Designing a nanobody against a HicB family antitoxin

The target is a HicB family antitoxin from a type II toxin-antitoxin system of a Chloroflexota bacterium, possibly just one domain of it. Its site combines a helical face, hydrophobic in the middle and charged at the ends, with neighbouring strands and loops.

Target sequence: MRYTIVLEPEEDEVGGYAVSVPALPGCFSQGRTVDEALAHIREAIALHVGALRRDGERFPPDVTPIVAAVEVEPAEPQPVDATLFVDLDADEVPAGSLPG

Starting nanobody sequence: QVQLQESGGGLVQAGGSLRLSCKASGITLSDYSNTWYRQAPGKERELVALISKEGEELTVDSVKGRFTISRDNVQNTVYLEMNNLKPEDTAVYYCNADSYLIDEEYWGQGTQVTVSS

Computed backbone of the complex, before any changes:
Amino acid sequence: MRYTIVLEPEEDEVGGYAVSVPALPGCFSQGRTVDEALAHIREAIALHVGALRRDGERFPPDVTPIVAAVEVEPAEPQPVDATLFVDLDADEVPAGSLPG
Amino acid sequence: QVQLQESGGGLVQAGGSLRLSCKASGITLSDYSNTWYRQAPGKERELVALISKEGEELTVDSVKGRFTISRDNVQNTVYLEMNNLKPEDTAVYYCNADSYLIDEEYWGQGTQVTVSS
């Protein structure tokens, strides 16, 4: 069987990777390297799925998250002086996709 | 109101033993898979041991033969017996009760285990 996993690098000075399983929200692991993290999450998944099988429960179907990026600007307070009406038409600028 | 409360942590020398307990109220633990996770400083939580609703006891390879999970359904309590403790076992240990079928998950607040060399 196959489950999608998500690896996230740790930002602290120790480093490494945290691993989660979208189909199994209670299933986590970590590793110092990608290979270690994959080995650990494979073991964690096997234990979770093994418990489900023993209990006669259905295996959750895999969940494949969609990764996307959006371009945003922070919300602004209403300006006290609203005499500037010239540049609120963002449709005049060609939309560029920027990686998030 | 659901509550999971861990206890039994502390400071122990390498090679020593501890028994962690997780007592539940507001749920019946045997209606859930029960898991012990641990979190070392600066790392995410990692699975240590799991007991299924039917009572199958499972452990990760790194603690196999040293740690044993068990459940007492009369006391509504899950245990983690830890033997031959090593400094790398130092972490906060969390109790979890999870049912994917009904989309319910509960966590305790954790108990600190510190293993000195």

Numbering runs sequentially along each chain rather than following an antibody scheme. All structures and outcomes here are computed, not measured. Each step edits the best binder so far, the incumbent, and is compared with it.

Problem 1. If the incumbent acquires E56Q in CDR2, which way does predicted binding move?

Solution. Downward. Binder Glu56 forms a salt bridge with target Arg54, which neutral glutamine cannot do. The variant has no reliable pose, however, so the cause is uncertain. The edit is dropped.

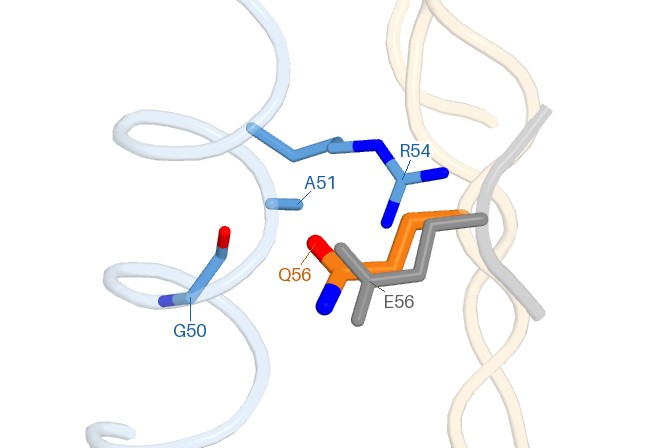
E56Q beside target Gly50, Ala51 and Arg54, with the old side chain gray, the new one orange and target residues blue. In every panel, a dashed line is a polar contact in that particular model; the discussion ignores those that don't recur across predictions.

Problem 2. What would you expect L50I, in CDR2, to do to binding strength?

Solution. Probably strengthen it. Binder Leu50 rests against target His48, while isoleucine reaches both His48 and Leu47. Branching nearer the backbone may suit this hydrophobic stretch of helix. The binder's own Leu47 also meets target Leu47, and binder Glu44 no longer sits close to the like-charged target Glu10. L50I is carried forward.

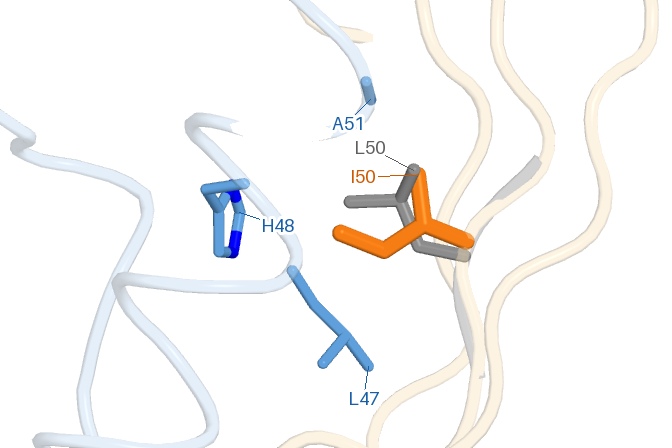
L50I with target Leu47, His48 and Ala51.

Problem 3. Is the CDR2 variant S52Q a stronger or weaker candidate?

Solution. Much weaker, by prediction. Binder Ser52 lies against target Ala51 and Arg54 and hydrogen-bonds to Asp55. Longer glutamine may be unable to reproduce that close fit, though its placement is unresolved. The incumbent stays.

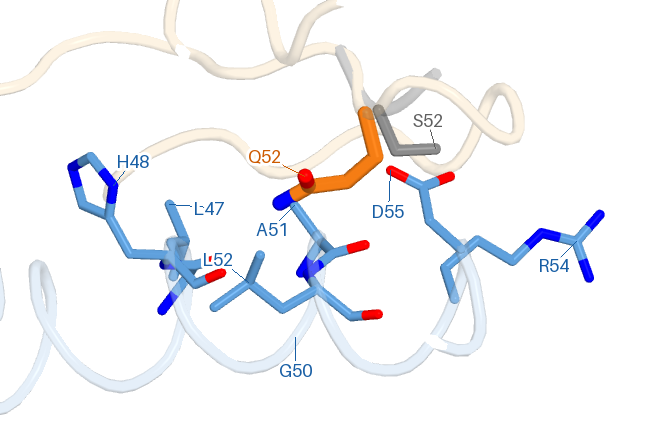
S52Q with target Ala51, Arg54 and Asp55.

Problem 4. Imagine a binder differing from the incumbent only by D98N, in CDR3. How does its predicted affinity compare?

Solution. It is higher. The edit removes a negative charge, but neither residue touches the target consistently, so contacts do not explain the gain. D98N is kept.

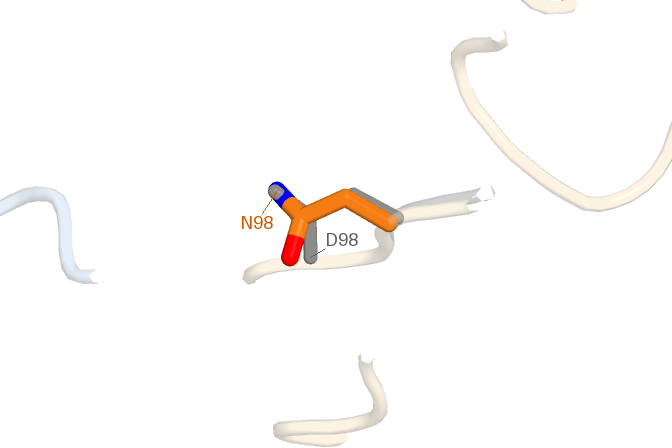
D98N, with no target residue close enough to draw.

Problem 5. Which direction does predicted affinity move with E56Q on this incumbent?

Solution. Downward. Here binder Glu56 lies against target Arg54 without a salt bridge, and glutamine does the same. Binder Leu58 loses target Gly50, while binder Glu46 and Leu47 gain contacts with target Gln30 and Phe28, respectively. These shifts offer no clear explanation, and the edit is dropped.

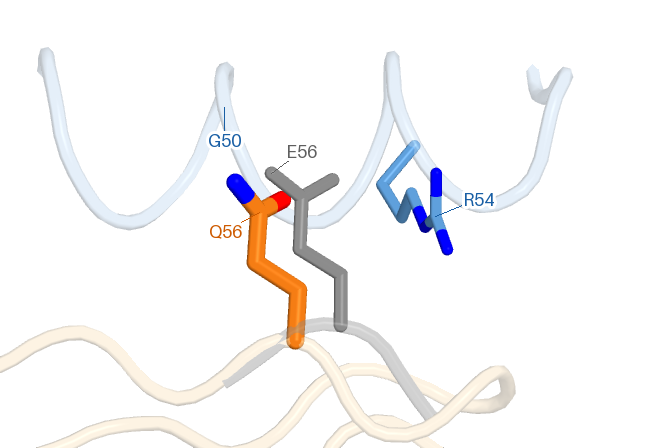
E56Q with target Gly50 and Arg54.

Problem 6. Is modelled binding enhanced by S52P?

Solution. No, it is greatly diminished, and no dependable pose emerges. Proline lacks the hydroxyl that binder Ser52 offers target Asp55, and its ring may also distort CDR2. Serine stays.

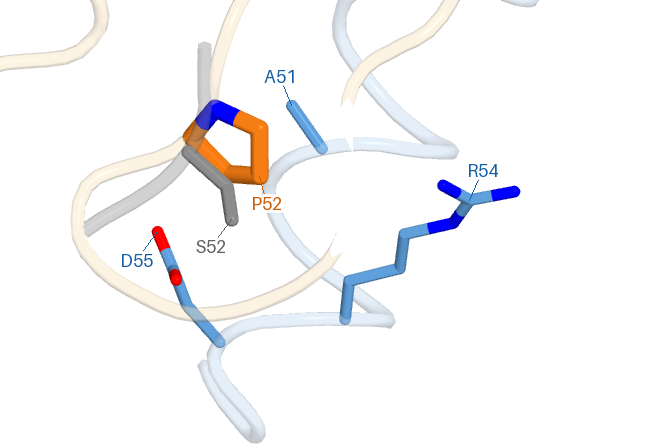
S52P with target Ala51, Arg54 and Asp55.

Problem 7. Suppose the incumbent acquires S52T/Y100E, in CDR2 and CDR3. Which way does binding move?

Solution. Sharply downward, most likely. Threonine keeps a hydroxyl but adds a methyl where binder Ser52 meets the helix. Glutamate replaces binder Tyr100, which contacts target Leu24, Pro25, Leu52 and Pro60 and hydrogen-bonds to His48. A charge seems ill suited to that hydrophobic patch, but the pose is uncertain and neither edit is isolated. Both are dropped.

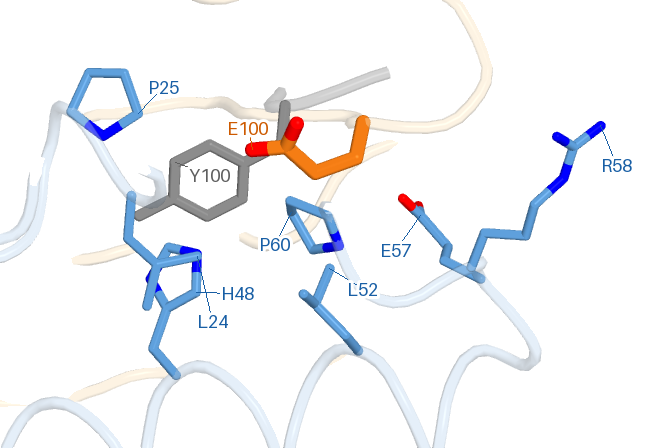
Y100E with target Leu24, Pro25, His48, Leu52 and Pro60.

Problem 8. What do you expect S52Y to do to binding strength?

Solution. Probably weaken it. Tyrosine touches target Gly50, Ala51 and Arg54 and hydrogen-bonds to the backbone of target Leu47, but gives up serine's bond to Asp55. Binder Lys53 trades its backbone bond to target Asp55 for a salt bridge, binder Ile50 loses target His48, and binder Leu47 loses target Ala44. The ring seems to be accommodated at its neighbours' expense. The incumbent stays.

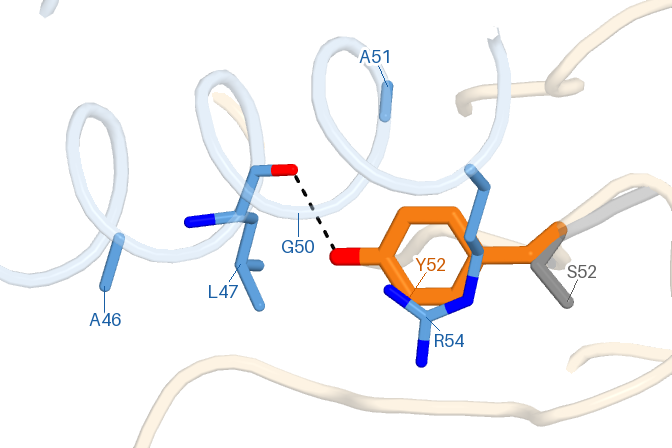
S52Y with target Leu47, Gly50, Ala51 and Arg54.

Problem 9. Does I50F/S52D make a stronger or weaker candidate?

Solution. Far weaker, the prediction suggests, with no settled pose. Phenylalanine may crowd target Leu47 and His48, where binder Ile50 sits, and aspartate may repel serine's partner, target Asp55. Either could be responsible, and neither is kept.

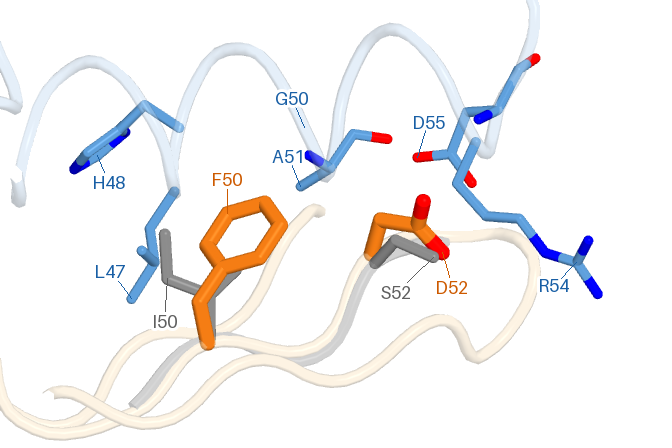
I50F/S52D with target Leu47, His48, Ala51 and Asp55.

Problem 10. Picture the incumbent with only E54Y changed, in CDR2. How does its predicted affinity compare?

Solution. It is much lower. Binder Glu54 sits near the like-charged target Asp55, so removing its charge looks attractive, but its backbone also hydrogen-bonds to that residue. A bulky ring might disturb this arrangement, though the variant's pose is too uncertain to tell. Glutamate stays.

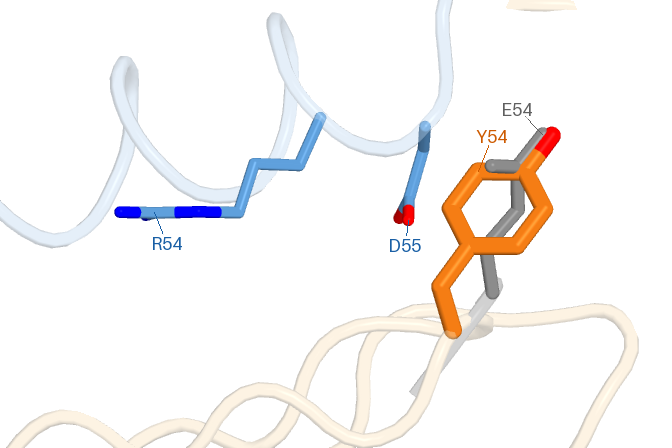
E54Y with target Arg54 and Asp55.

Problem 11. Where does computed affinity go with K53E, in CDR2?

Solution. Steeply downward. Binder Lys53 forms a salt bridge with target Glu57 and a backbone hydrogen bond to Asp55. No reliable pose is found for the variant, but a negative charge beside two acidic residues is plausibly repelled. The edit is dropped.

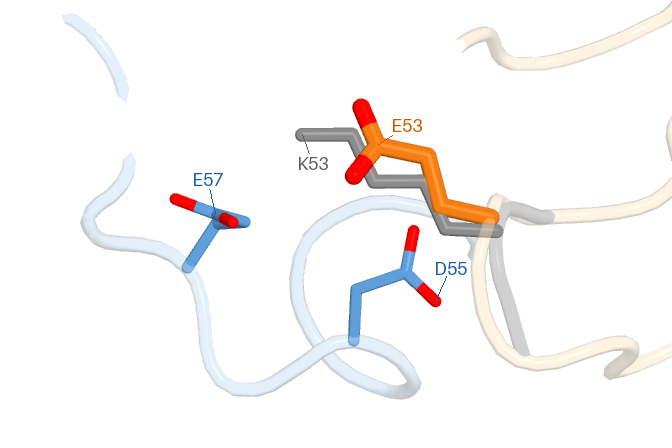
K53E with target Asp55 and Glu57.

Problem 12. Is predicted binding enhanced by L58G/E105D, in CDR2 and CDR3?

Solution. Yes, it is enhanced. Binder Leu58 contacts target Leu47, Gly50 and Ala51, whereas glycine only grazes Leu47. Binder Glu105 brushes target Pro25 and Gly26, and aspartate just Gly26.

The gains lie elsewhere: binder Ile50 reaches target Ala51, and binder Tyr37 and Tyr100 add hydrogen bonds to the backbone of target Phe28 and Gly26, respectively. Smaller side chains may let the binder settle more snugly, though neither edit can be credited alone. Both are carried forward.

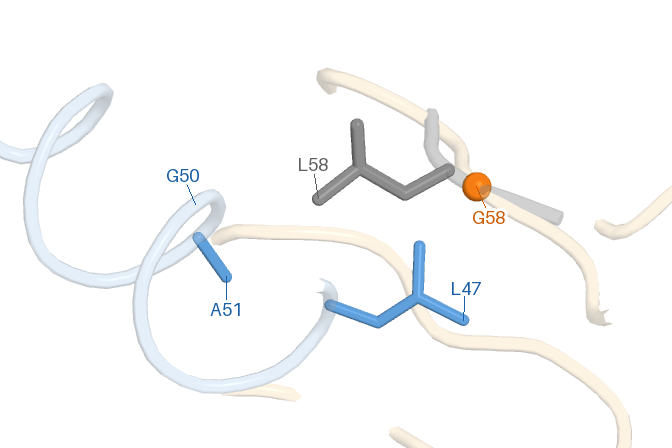
L58G with target Leu47, Gly50 and Ala51.

Problem 13. If the incumbent acquires E56Q/L101K, in CDR2 and CDR3, which way does binding move?

Solution. Probably nowhere. Binder Gln56 stays against target Arg54 but loses the salt bridge that glutamate makes in this incumbent. Binder Leu101 has no lasting target contact, and lysine only skims target Glu57. The pair is not adopted.

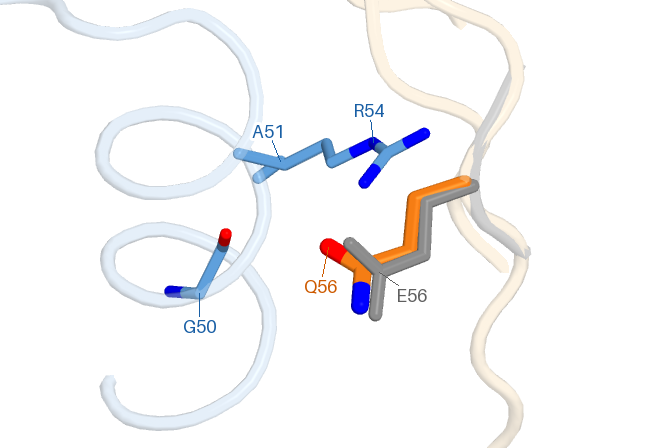
E56Q with target Gly50, Ala51 and Arg54.

Problem 14. What would you expect from E56Q/E104L, again in CDR2 and CDR3?

Solution. Probably no real change in binding. The salt bridge to target Arg54 goes, though contact remains, and binder Tyr100 adds packing against target Gly26. Binder position 104 stays clear of steady contact as either residue. The incumbent stays.

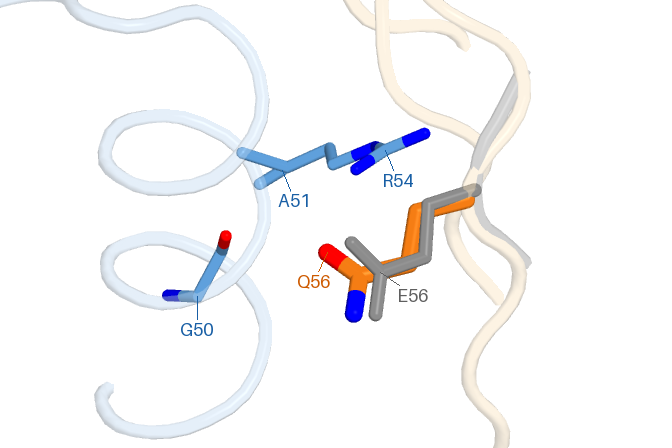
E56Q near target Gly50, Ala51 and Arg54.

Problem 15. Is E56Q alone a stronger or weaker candidate than the current incumbent?

Solution. Neither; it is predicted to be about equivalent. Glutamine again keeps the contact with target Arg54 without the salt bridge. That bridge therefore seems to matter little here, and the edit's effect appears to depend on the rest of the binder. Glu56 is retained.

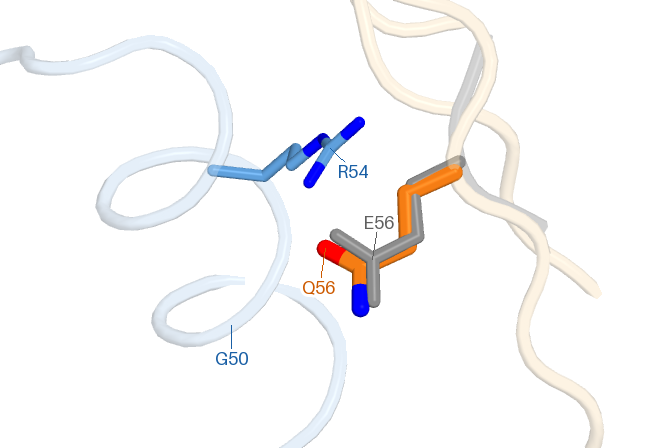
E56Q beside target Gly50 and Arg54.

Problem 16. Imagine the incumbent with G58Q/Y100H. How does its predicted affinity compare?

Solution. It is lower. Binder Gln58 makes fuller contact with target Leu47 than glycine does. Binder His100 keeps target Leu52 and Pro60, but loses Leu24, Pro25 and the hydrogen bonds to Gly26 and His48. The shorter reach is a plausible cause, although renewed bulk at position 58 may contribute. Both edits are dropped.

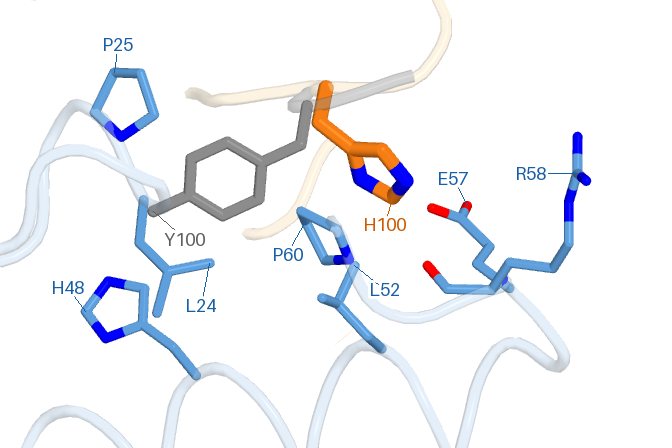
Y100H with target Leu24, Pro25, His48, Leu52 and Pro60.

Problem 17. Which direction does modelled affinity move with L29F, in CDR1?

Solution. It stays roughly put. Neither residue engages the target steadily, and binder Lys43 merely swaps target Gln30 for Glu10. The incumbent stays.

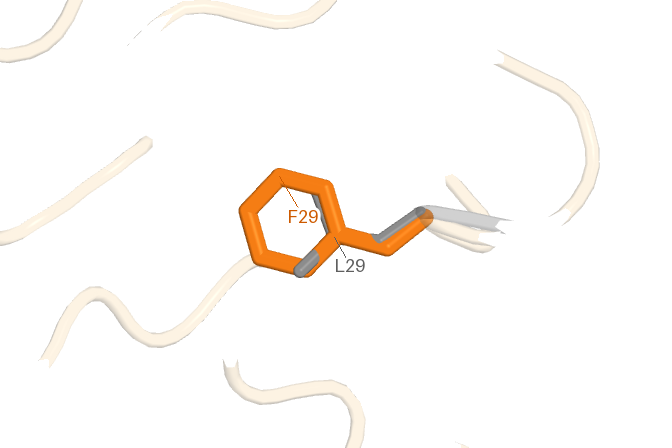
L29F, with no target residue near enough to show.

The best design overall comes from step 12. It carries L50I/L58G/D98N/E105D and is predicted to bind far better than the start, with moderate confidence in its modelled interface.

Final sequence: QVQLQESGGGLVQAGGSLRLSCKASGITLSDYSNTWYRQAPGKERELVAIISKEGEEGTVDSVKGRFTISRDNVQNTVYLEMNNLKPEDTAVYYCNANSYLIDEDYWGQGTQVTVSS

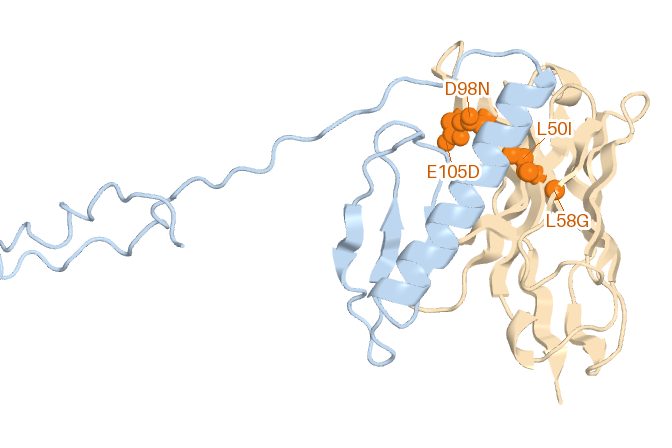
The final complex, with the target pale blue, the binder pale orange and side chains that differ from the start as orange spheres.

For this target, the predictions favor a close-fitting CDR2 along the helix. Binder position 50 suits isoleucine, against target Leu47, His48 and Ala51. Position 52 suits small, hydrogen-bonding serine, facing target Asp55, and position 53 a positive side chain for target Glu57. Glu54 is best left in place, while position 56 accepts glutamate or, in the final design, glutamine. Glycine at 58 with aspartate at 105 is favored as a pair, as is asparagine at 98, for reasons the contacts do not reveal.

In CDR3, Tyr100 supplies a ring for the target's hydrophobic patch, along with hydrogen bonds to Gly26 and His48. The binder's framework residues Tyr37, Arg45 and Trp107 gather around target Phe28, though no step tests them. The predictions argue against bulk or proline at 52, a negative charge at 53 and tyrosine at 54. Less certainly, since these are tried only in pairs, they discourage phenylalanine at 50, threonine or aspartate at 52, and replacing Tyr100.